# Nanobody variants against a DUF2442 domain-containing protein

The target is a DUF2442 domain-containing protein from Hyphomicrobiales.

Target sequence: MTSLEFETEEMRPVKAWCTKGEVHVTLADGRTISAPLWWYPFLSGLDEDGLNDIELMYEGIWWSQADEGISVKSMFLGQKMPGAKEPERAA

Starting nanobody (numbered sequentially, like the target): EVQLVESGGGLVQPGGSLTLSCAASGSTFSIYIMAWYRQAPGKKRELVAGINTGGITFYMDSVKGRFTISRDNAKNSVYLQMNSLRAEDTAVYYCAAVGLLTPVKMRVYWGQGTLVTVSS

Backbone model:
């Protein structure tokens, strides 16, 4: 089993988009990883255009309208932001 | 908090060369991944070149062999050497510093941009 390294060419984002409650990132090695948008409360104020206005960084993705981004490493490790609350699950 | 100031932009003929500089202040420079982005009129801003904290570089395909990114941590500066410039390289070039504030959240600090015009 090959250990994972982040901030490498293989893990560099090459495509990112949001669809109905999820963010998706395709990496330079061809894999696509996804996470629920509710993991990232800073996105809650963005409309569809804002959610899809994503800049690709070497180590992750960044939303210009939110002025915040997330790392590829955190997506792989399943790490959500503090204060993230799953919609309609707890209530 | 890091502040970034780009310099070195200007008008240059096709085939010419230009060196962009980005000076950083405010925070420890060596902990940031540094990058150059560009935005041409009517287009999305795109990553041109990047250099991580360990000095590993990345280039978009269209600039490989023509552009070289470098950093000098003692001077808190990053540079983009641009050779063999083409009309399609015309854009506002932005320096960016990327840091991980937490394991999840990235903070990006942007410069104000410097204009590069490649025209005969």
């Amino acid at each position: 089993m090959t250990s994972l390294e982040f901030e490498t060419e293989e893990m560099r984002p090459v495509k990112a988009w949001c669809t109905k409650g999820e963010v998706h990132v395709t990496l330079a090695d061809g894999r696509t990883i996804s996470a629920p948008l509710w993991w990232y409360p800073f996105l809650s104020g963005l409309d569809e255009d804002g959610l899809n206005d994503i800049e690709l960084m070497y180590e992750g993705i960044w939303w210009s309208q939110a002025d915040e981004g997330i790392s590829v490493k955190s997506m792989f490790l399943g790490q959500k932001m503090p204060g993230a609350k799953e919609p309609e699950r707890a209530a | 908090e890091v502040q970034l100031v780009e310099s070195g932009g200007g008008l240059v003929q096709p085939g010419g060369s230009l060196t962009l500089s980005c000076a950083a202040s405010g925070s420890t420079f060596s902990i940031y991944i540094m990058a150059w982005y560009r935005q041409a009129p009517g287009k999305k801003r795109e990553l041109v070149a990047g250099i991580n904290t360990g000095g590993i570089t990345f280039y978009m395909d269209s600039v490989k062999g023509r552009f070289t990114i470098s950093r000098d941590n003692a001077k808190n500066s990053v540079y983009l050497q641009m050779n063999s410039l083409r009309a399609e390289d015309t854009a506002v070039y932005y320096c960016a510093a990327v840091g991980l504030l937490t394991p999840v959240k990235m903070r990006v600090y942007w410069g104000q941009g410097t204009l590069v015009t490649v025209s005969s």

All structures and binding effects described here are computed predictions, not measurements.

## The CDR3 loop and its neighbors

Problem: The starting nanobody is the first template. What happens with Ile56Phe in CDR2 and Met106Glu in CDR3?

Solution: Computed binding goes down sharply, and the template stays. In the template, binder Ile56 only grazes target Tyr58, while Met106 lies against target Met57, Gly60, Gly69, Ile70 and Ser71. The new design cannot be placed reliably on the target. A charge in that largely nonpolar site is a plausible cause, though the two changes are not separated.

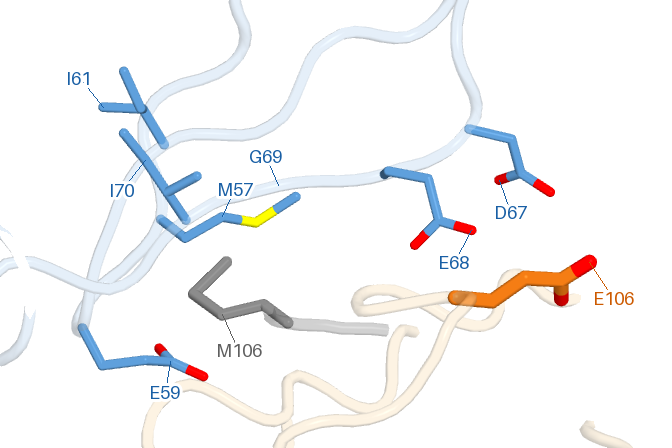
Met106Glu laid onto the template's pose near target Met57, Gly69 and Ile70, with the old side chain gray, the new one orange and target residues blue. Only one of the repeated predictions is pictured each time, with dashes for its possible hydrogen bonds; a bond that most other predictions lack is treated as absent in the text.

Problem: How does the binder fare with Lys105Ile and Met106Pro, both in CDR3?

Solution: Predicted affinity is far lower, so neither change is kept. Template Lys105 forms a salt bridge with target Glu68 and touches Phe42 and Met81, while the Met106 backbone hydrogen-bonds to that of target Gly69. No dependable model of the new complex emerges. Proline lacks a backbone NH and may disrupt this pairing, but isoleucine could also contribute by leaving Glu68 without a polar partner at 105.

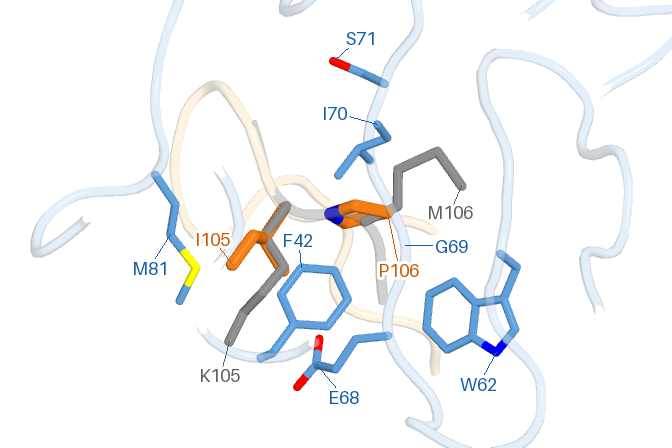
Met106Pro and Lys105Ile near target Phe42, Glu68, Gly69 and Met81.

Problem: What does Pro103Asn do, earlier in the same loop?

Solution: Computed binding is about the same, and the template stands. The binder's proline skims target Ser71, Ser74 and Gln79. Asparagine adds a hydrogen bond from its backbone to Ser71, without evident benefit.

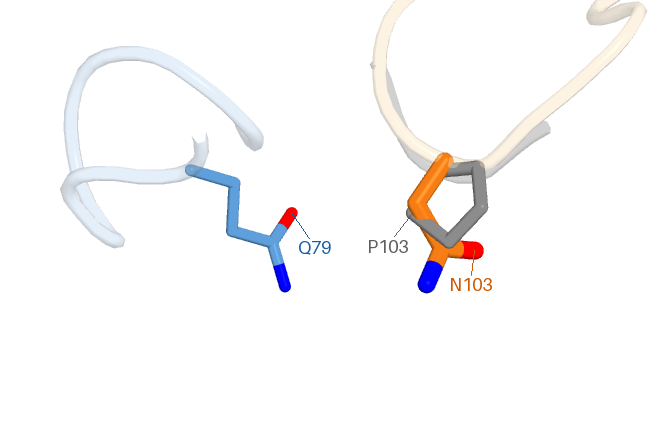
Pro103Asn beside target Gln79.

Problem: What if CDR3 takes both Pro103Leu and Met106Leu?

Solution: Predicted affinity holds level, and neither change is adopted. Binder Leu103 bonds through its backbone to target Ser71 and rests on Gln79. Leu106 trades target Met57 for Glu59 but keeps the Gly69 backbone bond, suggesting that another nonpolar side chain can stand in for methionine.

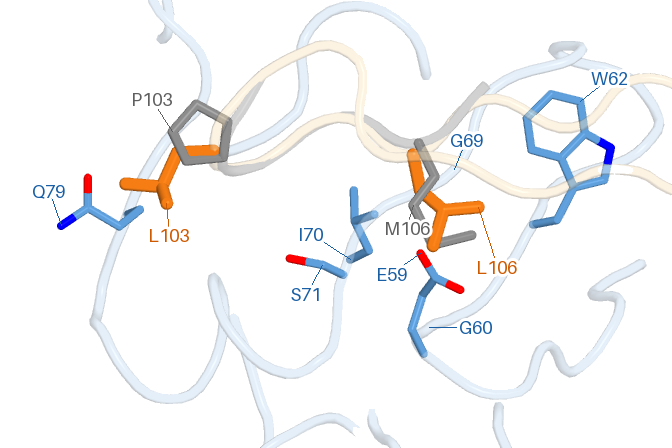
Met106Leu and Pro103Leu near target Glu59, Gly69, Ser71 and Gln79.

Problem: How do Ile33Asn in CDR1 and Val108Lys in CDR3 act together?

Solution: They leave computed binding essentially unchanged, so the template remains. Binder Asn33 keeps isoleucine's contact with target Glu59 and adds a hydrogen bond. Lys108 still touches target Met57 and Trp62 and gains a salt bridge to Glu55. Target Trp62 loses binder Trp110 but gains Met106. The new polar bonds may only repay the cost of shedding water, or the changes may offset each other.

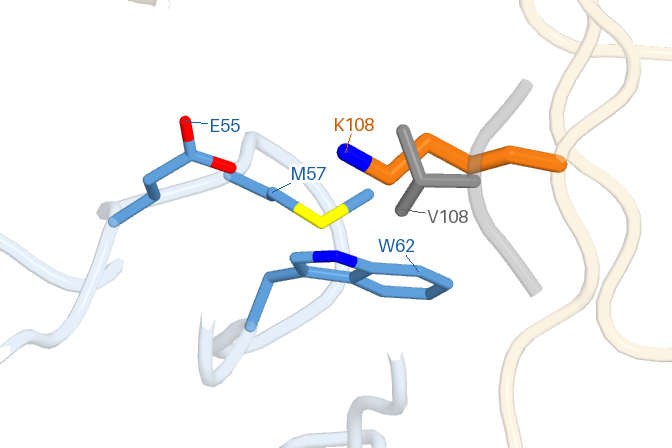
Val108Lys beside target Glu55, Met57 and Trp62.

## CDR2 and CDR3 around target Tyr58, Glu59 and Ser71

Problem: What follows from Ile56Met and Phe58Tyr in CDR2?

Solution: Predicted affinity is similar, and the design is set aside. Binder Met56 remains peripheral, just brushing target Glu7 and Tyr58. The binder's new tyrosine keeps phenylalanine's contact with target Tyr58 and also reaches Arg12, as befits a slightly longer aromatic side chain.

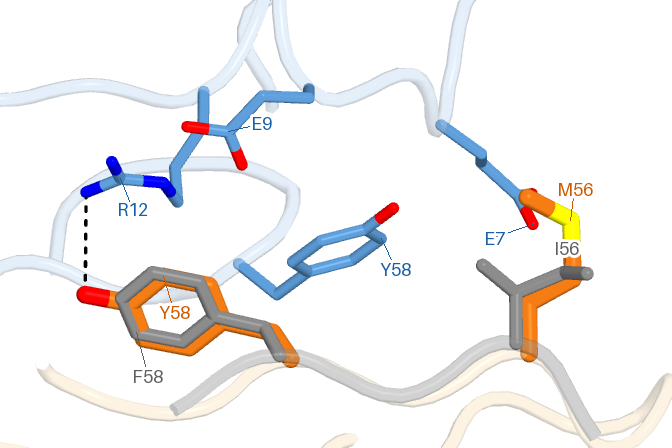
Phe58Tyr and Ile56Met near target Glu7, Glu9, Arg12 and Tyr58.

Problem: What is the effect of Val98Ile, near the start of CDR3?

Solution: Computed binding hardly moves, and valine stays. Binder Val98 rests against target Glu59, whereas isoleucine only grazes Glu59 and Met57. Binder Ile33 gains contact with target Tyr58, but the extra carbon at 98 apparently finds no pocket to fill.

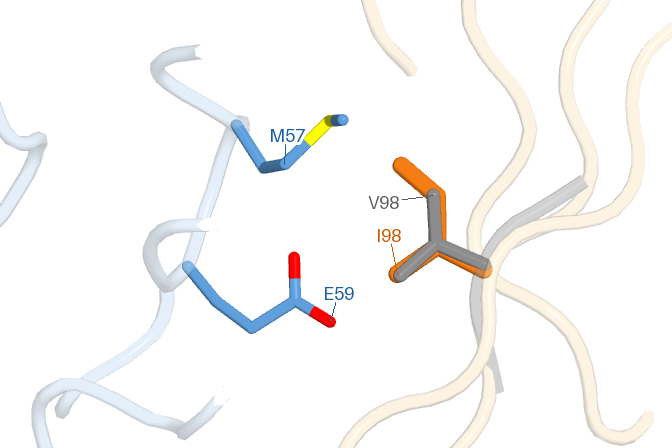
Val98Ile near target Met57 and Glu59.

Problem: How does CDR2 respond to Phe58Asn?

Solution: Predicted affinity is comparable, so the template is retained. Asparagine still touches target Tyr58, and now contacts Arg12 and hydrogen-bonds to both Arg12 and Glu9. Target Tyr58 also gains packing from binder Ile33 and a bond from the Ile56 backbone. These additions may compensate for the missing ring.

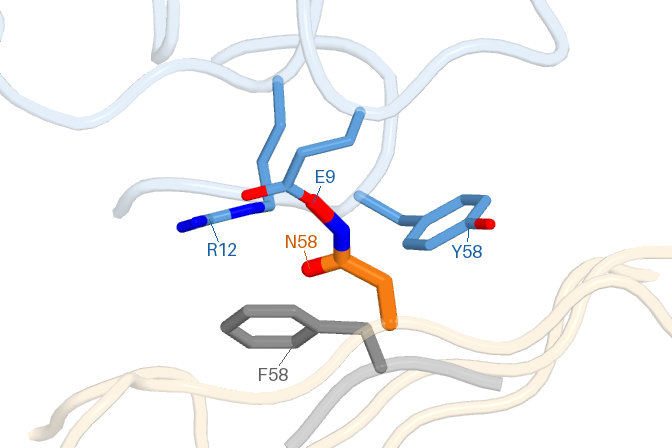
Phe58Asn among target Glu9, Arg12 and Tyr58.

Problem: What happens when Phe58Asp is paired with Pro103Asn?

Solution: Computed binding stays about where it is, as does the template. Binder Asp58 preserves the contact with target Tyr58. Asn103 again makes its backbone bond to target Ser71 and sits closer to Gln79 than proline does. Both positions appear tolerant.

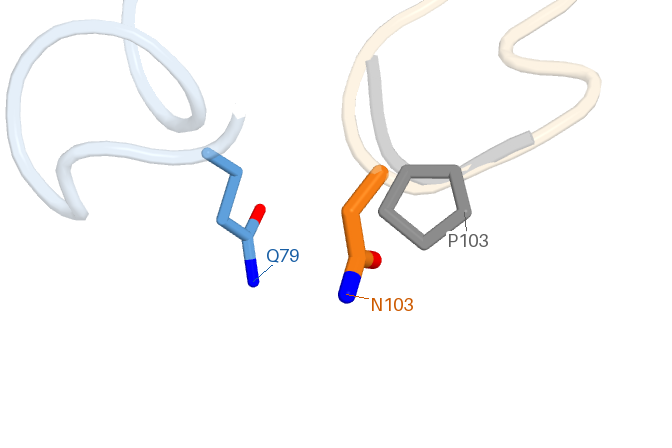
Pro103Asn next to target Gln79.

Problem: What does Leu100Asn do in CDR3?

Solution: There is no real shift in predicted affinity, and leucine stays. Either side chain makes only glancing contact with target Ser71, which probably explains why polarity matters little here.

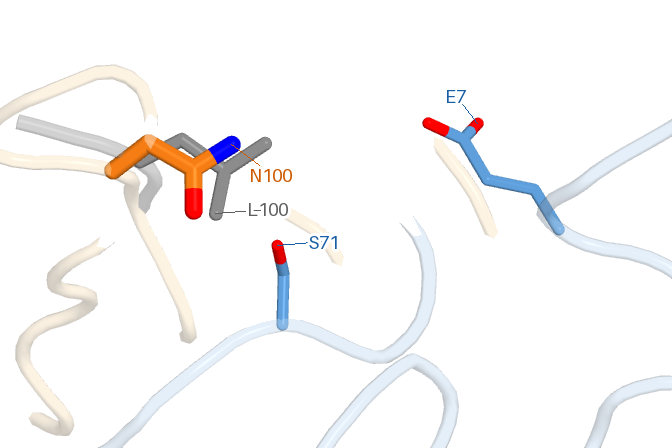
Leu100Asn near target Glu7 and Ser71.

Problem: How does a design with Phe58Thr compare?

Solution: Its computed binding roughly matches that of the template, which is kept. Threonine maintains contact with target Tyr58 and offers its hydroxyl to Glu9, while binder Ile33 also meets target Tyr58. An aromatic ring seems dispensable at this position.

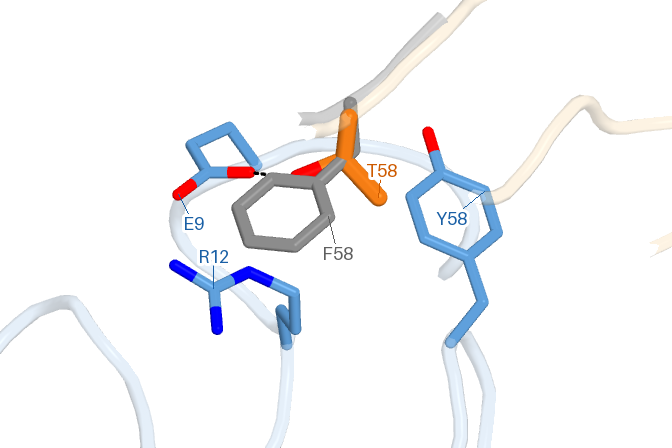
Phe58Thr among target Glu9, Arg12 and Tyr58.

Problem: What about Phe58Asp alone?

Solution: Predicted affinity is effectively unchanged, and the change is dropped. Aspartate touches target Tyr58 and forms a salt bridge with Arg12, but also sits near negatively charged Glu9. Attraction and repulsion may cancel.

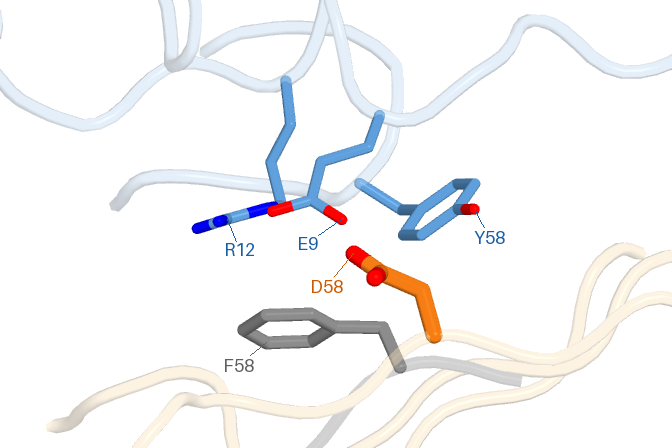
Phe58Asp among target Glu9, Arg12 and Tyr58.

Problem: What results from Asn52Phe, elsewhere in CDR2?

Solution: Computed binding holds steady, and asparagine remains. Binder Asn52 scarcely reaches target Glu7 and Tyr58, while the larger phenylalanine lies against both. The contacts do not explain why this brings no gain.

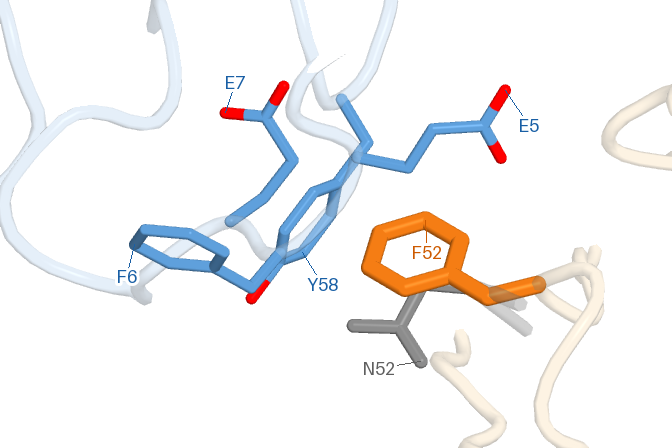
Asn52Phe near target Glu5, Phe6, Glu7 and Tyr58.

## CDR3 along the target strand at Glu68 to Ser71

Problem: How does the binder fare with Phe58Asp and Met106Ala?

Solution: Predicted affinity is about the same, and the template carries on. Binder Asp58 again pairs with target Arg12. Ala106 loses most of methionine's packing but retains target Ile70 and the backbone bond to Gly69. Since Phe58Asp alone is neutral, bulk at 106 appears unnecessary.

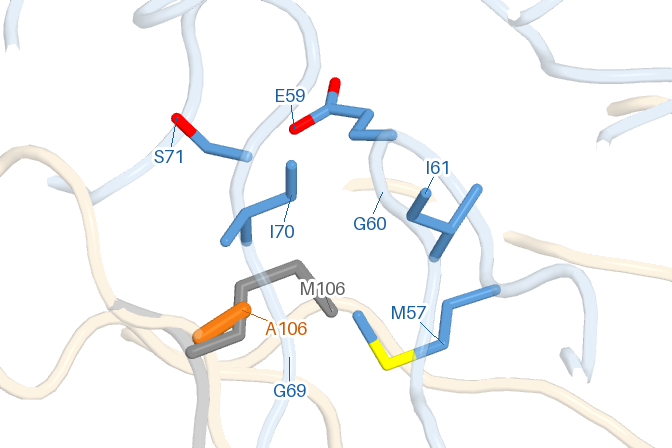
Met106Ala near target Met57, Gly60, Gly69, Ile70 and Ser71.

Problem: What is the effect of Lys105Gln?

Solution: Computed binding goes up, and this design becomes the template. Glutamine replaces lysine's salt bridge to target Glu68 with a hydrogen bond, keeps Met81 and, in this model, loses Phe42. A neutral amide may be cheaper to bury beside these nonpolar residues while still satisfying Glu68.

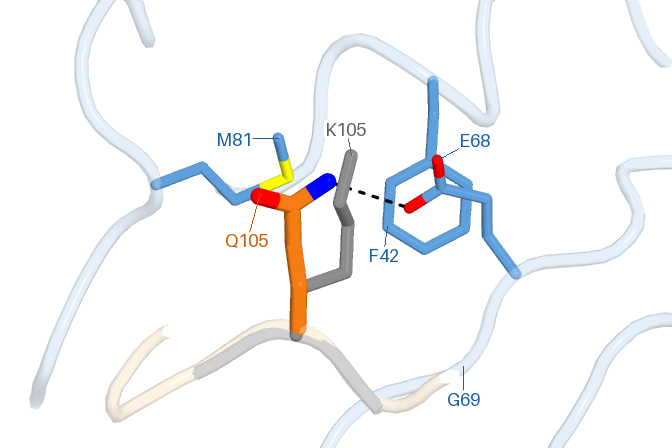
Lys105Gln among target Phe42, Glu68, Gly69 and Met81.

Problem: With Gln105 in place, what does Met106Arg do?

Solution: Predicted affinity is lower, so methionine stays. Arginine keeps the backbone bond to target Gly69 and touches Ile70 and Ser71, but gives up Met57, Glu59 and Gly60. A new bond from binder Asn52 to target Glu7 does not make up the difference. Because alanine is tolerated, accommodating a long, charged side chain is a likelier cost than lost packing alone.

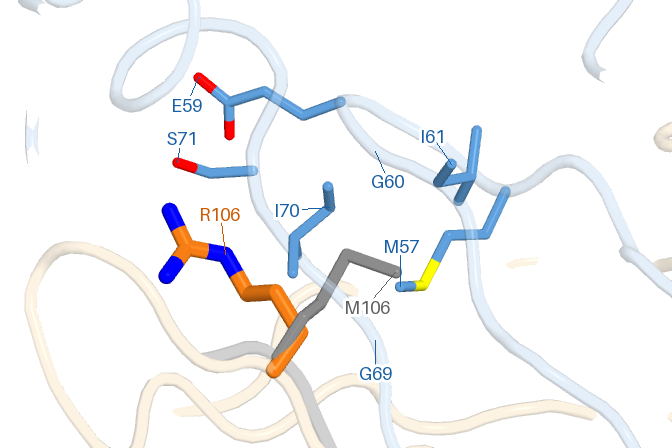
Met106Arg near target Met57, Glu59, Gly69, Ile70 and Ser71.

## The target's N-terminal stretch and Asp67

Problem: What happens with Phe58Ile in CDR2 and Arg107Lys in CDR3?

Solution: Predicted affinity is higher, and both changes join the template. Binder Ile58 keeps target Tyr58 and adds Glu9 and Arg12. Lys107 forms a salt bridge with target Asp67, where arginine pairs with Glu68. Hydrogen bonds also appear from binder Asn52 to target Glu7 and from the binder's Ile56 backbone to target Tyr58. A closer CDR2 fit, the relocated salt bridge or both could be responsible.

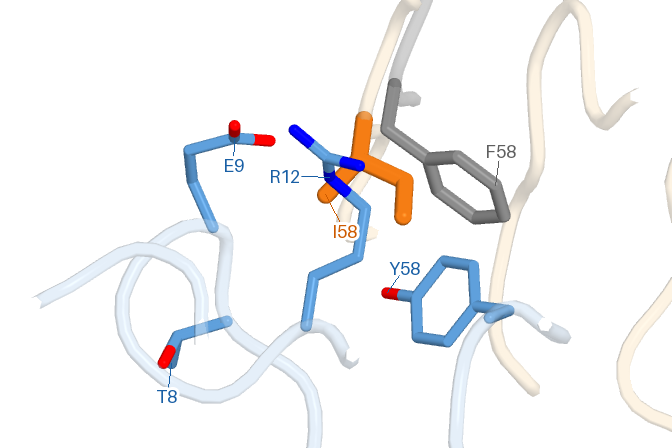
Phe58Ile among target Thr8, Glu9, Arg12 and Tyr58.

Problem: How does this template respond to Ile33Asn alone?

Solution: Computed binding goes up, and Asn33 is carried forward. Binder Ile33 lies against target Glu7, Tyr58 and Glu59. Asparagine instead hydrogen-bonds to target Glu59 and the Leu4 backbone, and nestles against Leu4 and Phe6.

The surroundings rearrange too. Binder Tyr37 bonds to the backbone of target Tyr58, and binder Leu47 touches that residue, while the Ile56 bond to it disappears. Binder Asn52 exchanges its bond to target Glu7 and its contact with Tyr58 for Phe6. An amide plausibly suits this acidic spot and helps seat the target's N-terminal stretch. The same change is neutral alongside Val108Lys on the starting template, so its benefit may depend on context.

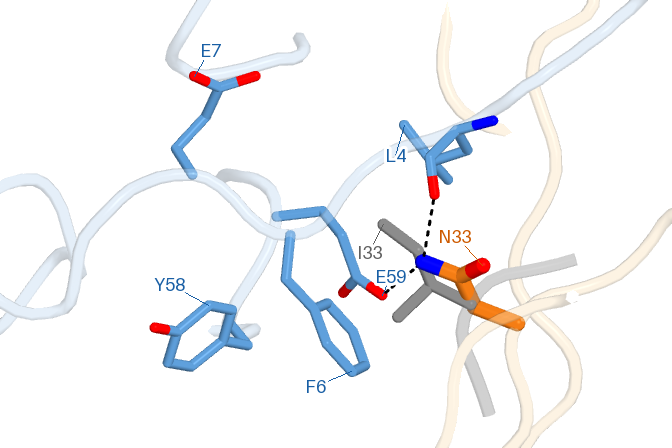
Ile33Asn among target Leu4, Phe6, Glu7, Tyr58 and Glu59.

Problem: What do Asn52Ser and Ile58Leu do together in CDR2?

Solution: Predicted affinity is much the same, and neither is kept. Like their predecessors, binder Ser52 touches target Phe6, and binder Leu58 touches target Phe6 and Tyr58. Elsewhere, binder Met106 gains target Trp62, and Gln105 loses the contact with target Phe42 that it has in this template. These conservative replacements seem to do equivalent jobs.

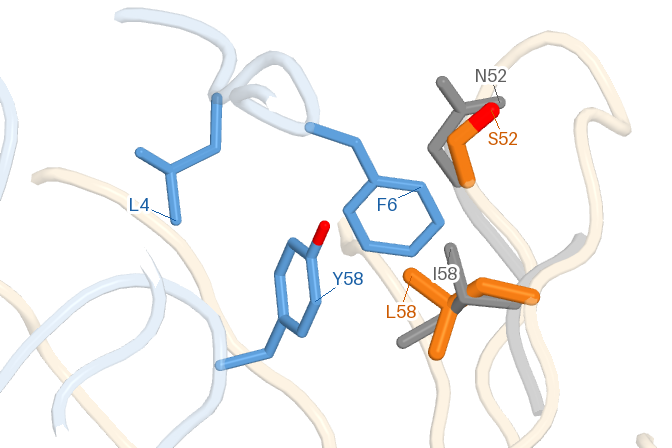
Ile58Leu and Asn52Ser near target Leu4, Phe6 and Tyr58.

## The whole interface

The best design overall carries Ile33Asn, Phe58Ile, Lys105Gln and Arg107Lys. Its predicted affinity is far higher than the starting nanobody's, and its interface is modelled with confidence.

Best design: EVQLVESGGGLVQPGGSLTLSCAASGSTFSIYNMAWYRQAPGKKRELVAGINTGGITIYMDSVKGRFTISRDNAKNSVYLQMNSLRAEDTAVYYCAAVGLLTPVQMKVYWGQGTLVTVSS

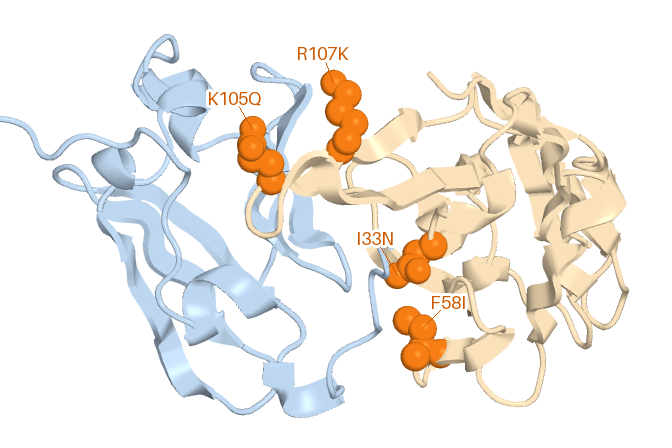
The final complex, with the target pale blue, the binder pale orange and side chains that differ from the start as orange spheres.

The predictions favor a CDR3 that pairs backbone to backbone with the target, binder Val104 with target Ser71 and binder Met106 with target Gly69. Beside it, binder Tyr37, Val108 and Trp110 cover target Met57, the latter two also meeting Trp62, and binder Arg45 forms a salt bridge with target Glu55.

For binder side chains, they favor glutamine at 105, facing target Glu68, and an uncharged residue at 106, where methionine, leucine and alanine all serve. Isoleucine at 58 and lysine at 107 are favored as a pair, although 58 accepts many chemistries. In that setting, asparagine at 33 is preferred, linking target Glu59 to the Leu4 backbone.

The predictions argue against arginine at binder position 106 and, on the less direct evidence of paired changes, glutamate or proline there. They give little reason to add bulk at 52 or 98, or to expect that an extra hydrogen bond or salt bridge will by itself raise computed binding.